# Side-chain replacements in a nanobody against a bacterial metallopeptidase

The target is a metallopeptidase family protein from Verrucomicrobiota, or possibly one domain of it. Its binding site comprises a β-strand, neighboring helices and a proline-rich loop region.

Target sequence: MHPRLLRLAKTEVQRALERLPPEVREAAEECAVSFEDLAEALEGDDTLEEDILGLFEGFSRLDPLPGAPDEMPCIRLFLDSIWEHVGGNVRRYRREVRITWLHELGHYLGWGEEEVEALGLG

The binder is a 123-residue nanobody with binding loops CDR1, CDR2 and CDR3.

Starting sequence: EVQLVESGGGLVQPGGSLRLSCAASGFTFDLFDWIGWVRRAPGKGEELVARISLGSRSTYYADSVKGRFTISADISKNTAYLQMNSLRVEDTAVYYCARRSGFVVAGEPLVIWGQGTLVTVSS

Computed backbone of the complex, before any changes:
Amino acid sequence: MHPRLLRLAKTEVQRALERLPPEVREAAEECAVSFEDLAEALEGDDTLEEDILGLFEGFSRLDPLPGAPDEMPCIRLFLDSIWEHVGGNVRRYRREVRITWLHELGHYLGWGEEEVEALGLG
Amino acid sequence: EVQLVESGGGLVQPGGSLRLSCAASGFTFDLFDWIGWVRRAPGKGEELVARISLGSRSTYYADSVKGRFTISADISKNTAYLQMNSLRVEDTAVYYCARRSGFVVAGEPLVIWGQGTLVTVSS
């Protein structure tokens, strides 16, 4: 894991979380964020796409169960993949981390693309 | 070496009160974590009883305990608490404290569980 890419991604997700409306922020805090390298993840799971940027894993919030802590939803962010996707540009990397995280959070919250855009992904 | 240590369980009569504590050892609570209490009654599955997000301080309570239980945390003491009032026989269970990390790097534990403390509500 490249330390600078990790630090930038953590900061960007934290900022995005803080900018959410309070009710949405409370729901988003139920979903943990895992910072990963896709190159390593692909070694352990051949079902992953080679250029995937993020992945939501778990039950949607629209499903009826408050889960135990070890059953909680998680958003996986593949930082090396995002970096490659944006051509090694720091400003675009930060924006893409935020977009990818919000897009995967939308799967947890049951949002369509309009709802994600309304919360400031643009 | 990383662990959560629960205390404060015991035998209490219906209508009584107990205060559970959950202290972190080998790590510290972070503002992006949440702390929860999960209980397991004999022959039943796990129930998330209460949860607090350390940053926003938002809380969740199961319907079965709303108005009777209060979760809190003192980050400076690395300790969370569950105040349980108006206890009922149905509250009898082993109570586990859990910390869920808000941000994890692959290979780090997402959830740390305590060993549990028994609460028995009986006449």

Numbering runs sequentially along each chain and follows no antibody scheme. Every structure and binding effect described here is computed, not measured.

Initially, CDR3 pairs with the target strand at Val33 and Phe35, CDR2 faces target Glu26, Glu29 and Glu30, and framework residues help enclose target Pro69. Each mutant is made from the template, meaning the best nanobody so far, which changes only when a mutant improves on it.

## Mutant 1

Lysine goes in place of Ser53 in CDR2, and leucine in place of Ala106 in CDR3. Ser53 grazes target Glu29, while Ala106 lies against target Glu36 and shares a backbone hydrogen bond with Phe35. Versus the template, the mutant is predicted to bind about equally well.

Lys53 hydrogen-bonds to the target's Glu29 backbone, and Leu106 extends to target Glu40 and Ala41. Binder Ser56 and Ser58 lose their contacts, perhaps offsetting these gains.

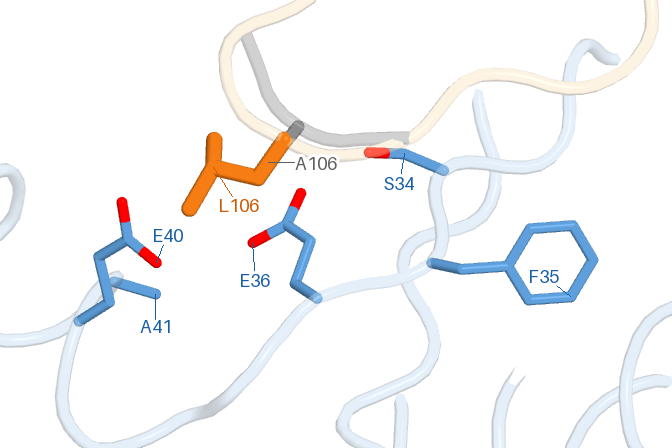
Leucine (orange) in place of Ala106 (gray), with target Phe35, Glu36, Glu40 and Ala41 (blue). In every panel, a dashed line is a polar contact in that particular model; some don't hold up in repeat predictions, and the text doesn't count them.

## Mutant 2

This mutant has tyrosine in place of Arg51, a CDR2 residue that forms a salt bridge with target Glu30. In this variant, the predicted interaction is weakened.

No reliable bound structure emerges. Neutral tyrosine cannot form the salt bridge, and probably suits this acidic surface less well.

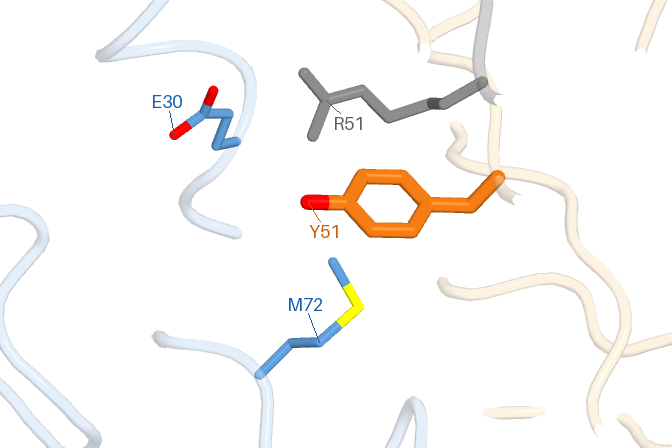
Tyrosine in place of Arg51, with target Glu30 and Met72.

## Mutant 3

Asparagine stands in place of Ser56 in CDR2, and arginine in place of Phe103 in CDR3. Ser56 hydrogen-bonds to target Glu29, and Phe103 nestles among target Val13, Gln14, Val33 and Phe35. Together, the replacements greatly weaken predicted binding.

The binder's placement is uncertain. Burying a charge in a largely nonpolar patch is a likely cost, although Asn56 may contribute.

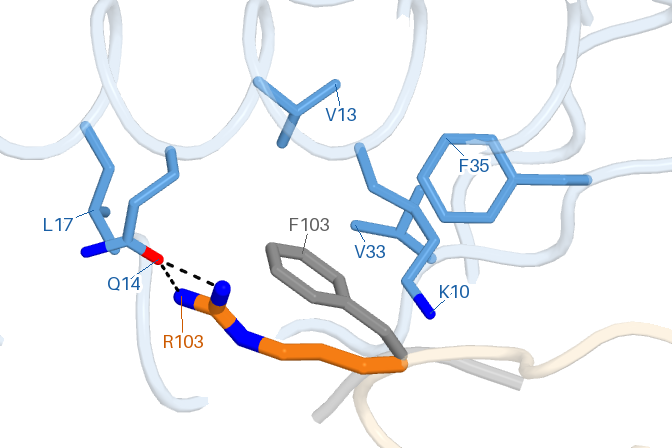
Arginine in place of Phe103, with target Val13, Gln14, Val33 and Phe35.

## Mutant 4

CDR3 receives leucine in place of Ala106, which meets target Phe35 and Glu36, and lysine in place of Val111, which rests on target Pro69 and Asp70. With both present, the binder is expected to fall far short of the template.

The new contacts cannot be assigned confidently. Since mutant 1 tolerates Leu106, suspicion falls on the long, charged lysine beside the target's proline ring.

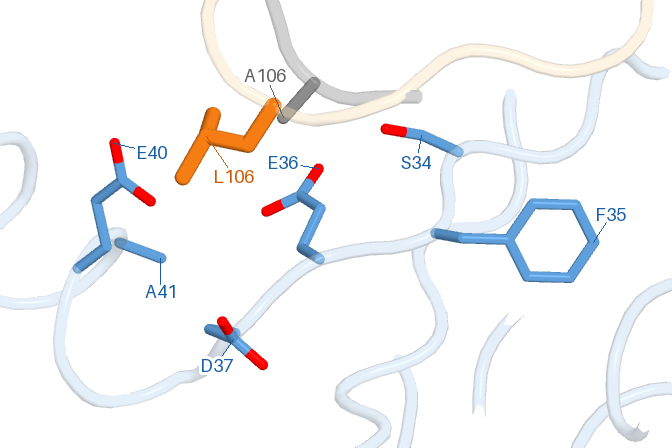
Leucine in place of Ala106, with target Phe35, Glu36 and Asp37.

## Mutant 5

Here asparagine appears in place of Ser58, a CDR2 neighbor of target Glu26, and leucine in place of Phe103, which covers the patch around target Val33. After these replacements, the modelled binder holds on more loosely than the template does.

With no dependable structure, the loss cannot be traced to either replacement.

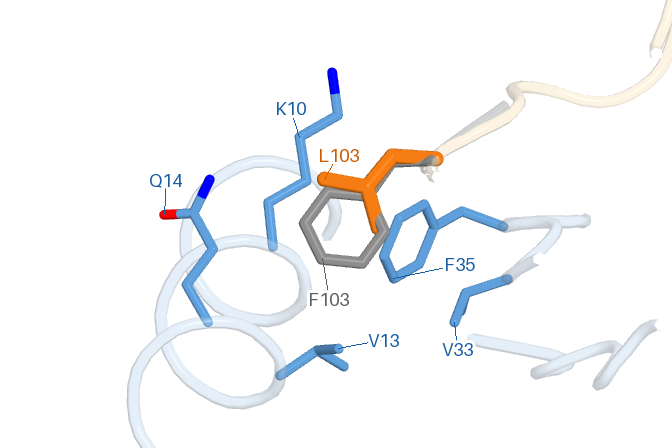
Leucine in place of Phe103, with target Val13, Val33 and Phe35.

## Mutant 6

Tryptophan goes in place of both Val105 and Leu110 in CDR3. Val105 touches target Leu6, whereas Leu110 only brushes target Ala32. Compared with the template, the mutant is predicted to bind worse.

Its bound arrangement is unresolved, but one or both bulky rings may crowd the loop.

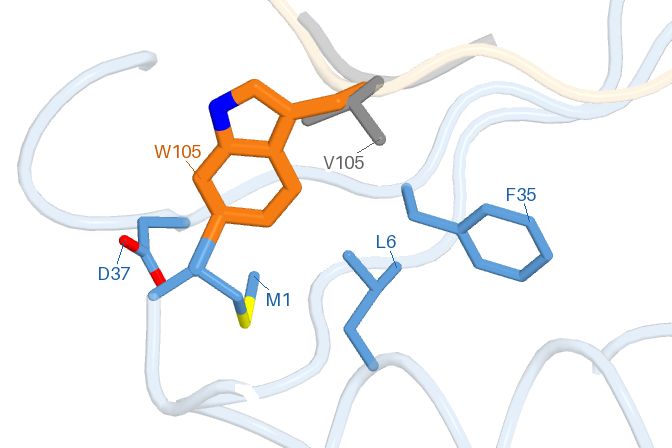
Tryptophan in place of Val105, with target Met1, Leu6 and Phe35.

## Mutant 7

This mutant carries isoleucine in place of Ser58, beside target Glu26, and threonine in place of Arg100 in CDR3. The arginine lies against target Ala32 and hydrogen-bonds to the backbone of target Glu29 and Glu30. In this variant, the computed interaction weakens.

No trustworthy complex is obtained. Threonine is probably too short to reach those backbone carbonyls, though Ile58 may also matter.

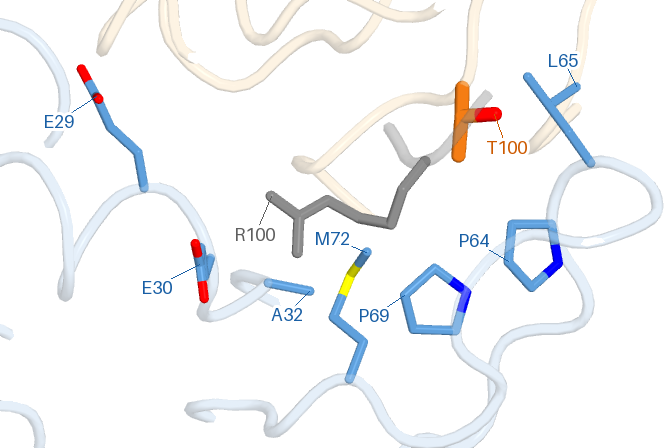
Threonine in place of Arg100, with target Glu29, Glu30 and Ala32.

## Mutant 8

Phenylalanine stands in place of Leu31, a CDR1 residue without lasting target contact, and isoleucine in place of Val104 in CDR3. Val104 touches target Ser34 and pairs, backbone to backbone, with target Val33 and Phe35. The replacements leave predicted binding essentially unchanged.

Phe31 reaches target Gln14, Leu17 and Glu18, while Ile104 keeps the pairing and adds target Ala32. However, the binder shifts and its Arg100 loses the bond to target Glu30, so gains and losses may cancel.

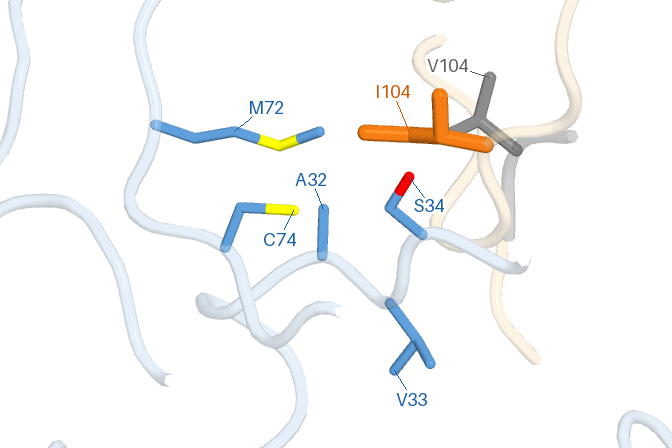
Isoleucine in place of Val104, with target Ala32, Val33 and Ser34.

## Mutant 9

Leucine goes in place of Phe32, which leans on target Gln14 from CDR1, and proline in place of Ala106, which meets target Phe35 and Glu36. With these in place, the binder is predicted to outperform the template, and both are carried forward.

Leu32 only skims target Gln14 and Leu17. Pro106 still touches target Glu36 but, lacking an amide hydrogen, loses the backbone bond to Phe35. The contacts do not explain the gain. Proline may stiffen CDR3 in a useful shape, but either replacement could be responsible.

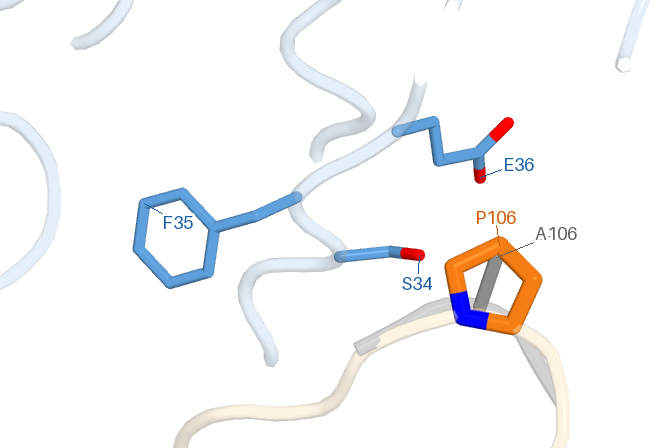
Proline in place of Ala106, with target Ser34, Phe35 and Glu36.

## Mutant 10

The sole replacement is isoleucine in place of Val104, which pairs with the target strand beside Ser34. The binder is now expected to hold on more loosely than the template does.

Ile104 keeps the pairing and reaches target Leu62, but the binder shifts. Although new contacts form, its Val38, Ser56 and Ser58 lose target Pro69, Glu29 and Glu26, respectively. The extra bulk may disturb how the nanobody sits, as mutant 8 also suggests.

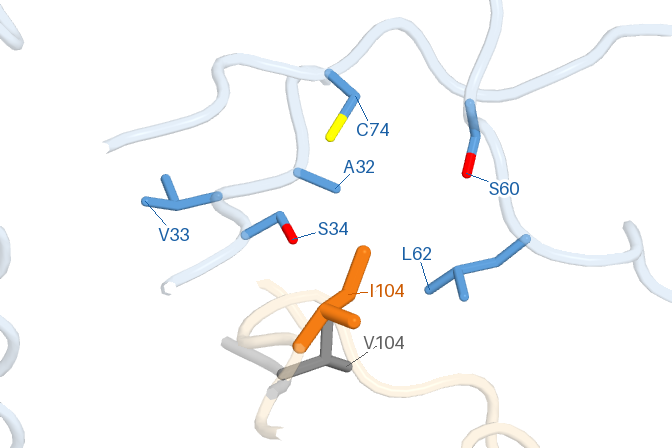
Isoleucine in place of Val104, with target Val33, Ser34 and Leu62.

## Mutant 11

CDR3 takes leucine in place of Val105, which touches target Leu6. Against the template, the mutant is predicted to bind about as well.

Leu105 trades target Leu6 for Lys10, and binder Pro106 trades target Glu36 for Met1. The longer side chain seems to redistribute packing without improving it.

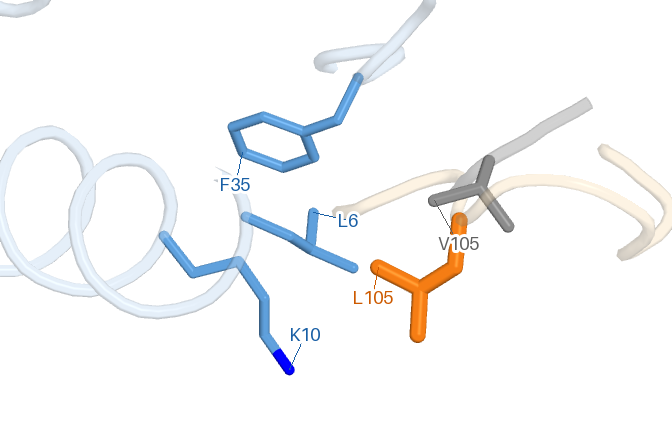
Leucine in place of Val105, with target Leu6, Lys10 and Phe35.

## Mutant 12

Aspartate appears in place of Ser58, next to target Glu26, and tyrosine in place of Arg100, which bonds to the target backbone at Glu29 and Glu30. In this variant, the predicted interaction is severely weakened.

The complex cannot be modelled with confidence. Aspartate may repel the target's glutamates, and tyrosine probably cannot reproduce arginine's hydrogen bonds, but the effects are not separated.

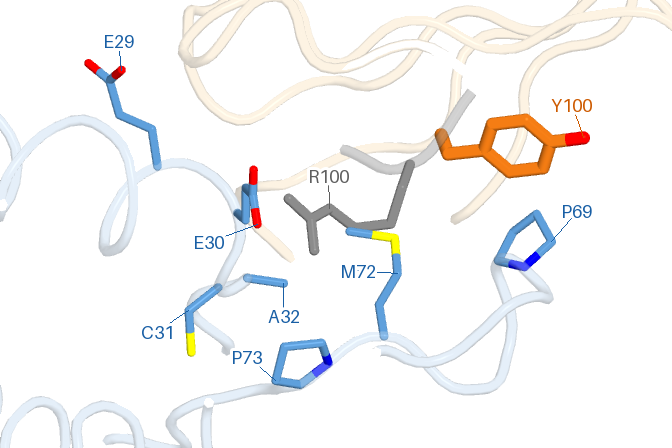
Tyrosine in place of Arg100, with target Glu29, Glu30, Ala32 and Met72.

## Mutant 13

This mutant has asparagine in place of Val104, the strand-pairing residue that rests on target Ser34. The replacement weakens computed binding.

Asn104 retains the pairing and even adds a hydrogen bond to target Ser34. That bond may not repay the cost of stripping water from the amide, and asparagine favors a strand conformation less than valine does.

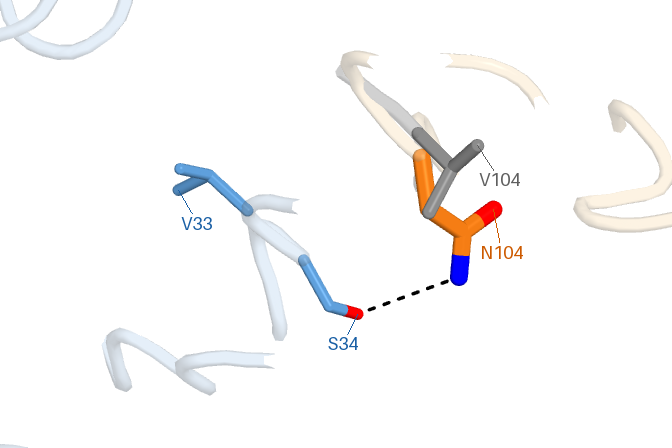
Asparagine in place of Val104, with target Val33 and Ser34.

## Mutant 14

CDR3 receives leucine in place of Phe103 and glutamate in place of Pro109. Phe103 contacts target Lys10, Val13, Gln14, Val33 and Phe35, while Pro109 has no consistent target partner. With both replacements, the binder is predicted to surpass the template, and it becomes the new one.

Leu103 keeps target Gln14, Val33 and Phe35, and Glu109 finds no steady partner. Binder Trp34 gains target Glu29 and Glu30, and binder Leu48 gains target Ala68, although the salt bridge from binder Arg51 is lost. Leu103 also occurs in the poorer mutant 5, so its companion replacement or the template probably matters.

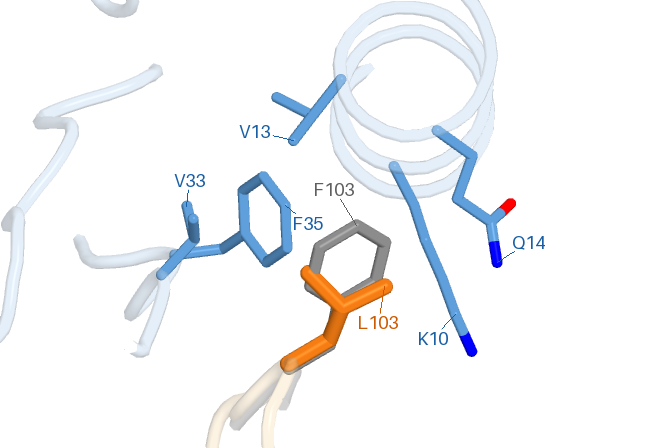
Leucine in place of Phe103, with target Gln14, Val33 and Phe35.

## Mutant 15

Threonine stands in place of Val105, the neighbor of target Leu6. After this replacement, the modelled binder holds on more tightly than the template does, and Thr105 is carried forward.

Threonine touches both Leu6 and Lys10 of the target. It keeps valine's branched shape but has a hydroxyl, which may suit a boundary between nonpolar and charged surface.

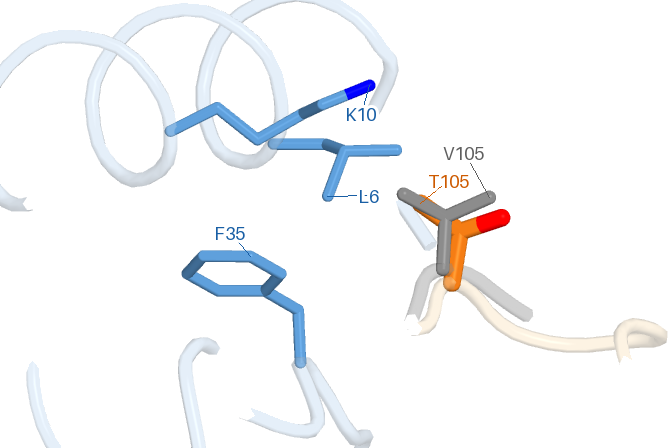
Threonine in place of Val105, with target Leu6, Lys10 and Phe35.

## Mutant 16

Phenylalanine goes in place of Val111, which sits against target Pro69 and Asp70. Versus the template, the mutant is predicted to bind far worse.

Phe111 keeps target Pro69 but loses Asp70. Binder Trp34 and Leu48 give up the contacts gained in mutant 14, even as binder Arg51 regains its salt bridge. The ring is probably too large for this spot and displaces the surrounding interface.

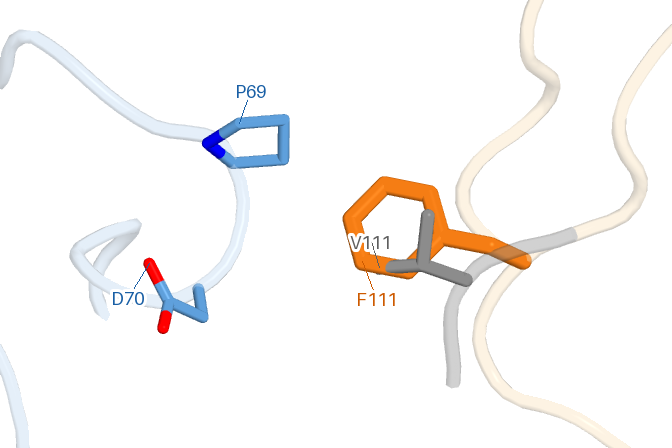
Phenylalanine in place of Val111, with target Pro69 and Asp70.

## Mutant 17

CDR3 takes tryptophan in place of Gly102, whose backbone pairs with target Val33, and tyrosine in place of Val111, beside target Pro69 and Asp70. In this variant, the computed interaction is greatly weakened.

Trp102 keeps the pairing and adds extensive contacts, including target Val13, Leu17 and Glu29. Tyr111 leaves the valine's partners for target Met72, and binder Leu32, Trp34 and Leu48 lose contacts. The resemblance to mutant 16 implicates the ring at 111, but tryptophan's own effect is unknown.

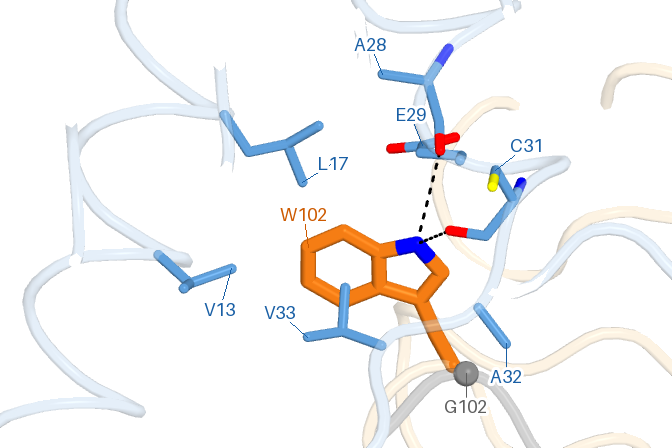
Tryptophan in place of Gly102, with target Val13, Leu17, Glu29 and Val33.

## What the target wants from a binder

The best design is mutant 15, which carries the new residues Leu32, Leu103, Thr105, Pro106 and Glu109. Its interface is modelled with confidence, and it is predicted to bind far better than the starting nanobody.

Final sequence: EVQLVESGGGLVQPGGSLRLSCAASGFTFDLLDWIGWVRRAPGKGEELVARISLGSRSTYYADSVKGRFTISADISKNTAYLQMNSLRVEDTAVYYCARRSGLVTPGEELVIWGQGTLVTVSS

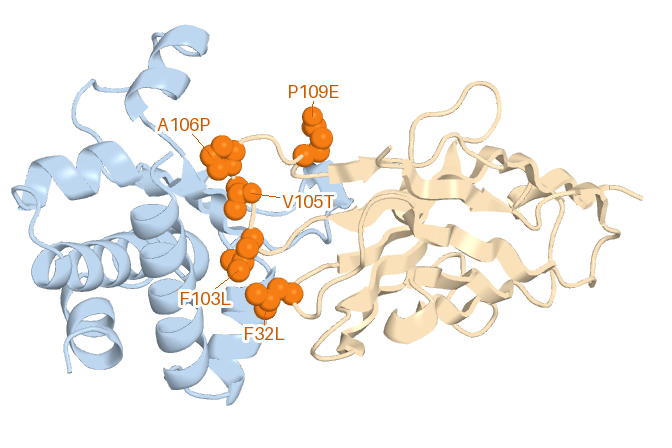
The final complex, with the target pale blue, the binder pale orange and the replaced side chains as orange spheres.

The predictions favor a binder whose residues 102 and 104 pair with the backbone of target Val33 and Phe35, with glycine retained at 102 and compact valine at 104. They favor a nonpolar side chain at binder position 103 and small, polar threonine at 105, while proline at 106 works in company with Leu32.

Facing the target's acidic helix and Met72, the favored binder keeps aromatic Trp34 and the long hydrogen-bond donors Arg51 and Arg100, with small Ser58 beside target Glu26. Binder Val111 supplies a compact nonpolar contact for target Pro69 and Asp70.

The predictions argue against aromatic residues or lysine at binder position 111, arginine at 103, isoleucine or asparagine at 104, paired tryptophans at 105 and 110, and removal of Arg51 or Arg100, although several of these warnings rest on double replacements. They favor a fit that preserves the whole interface over extra contacts at any single position.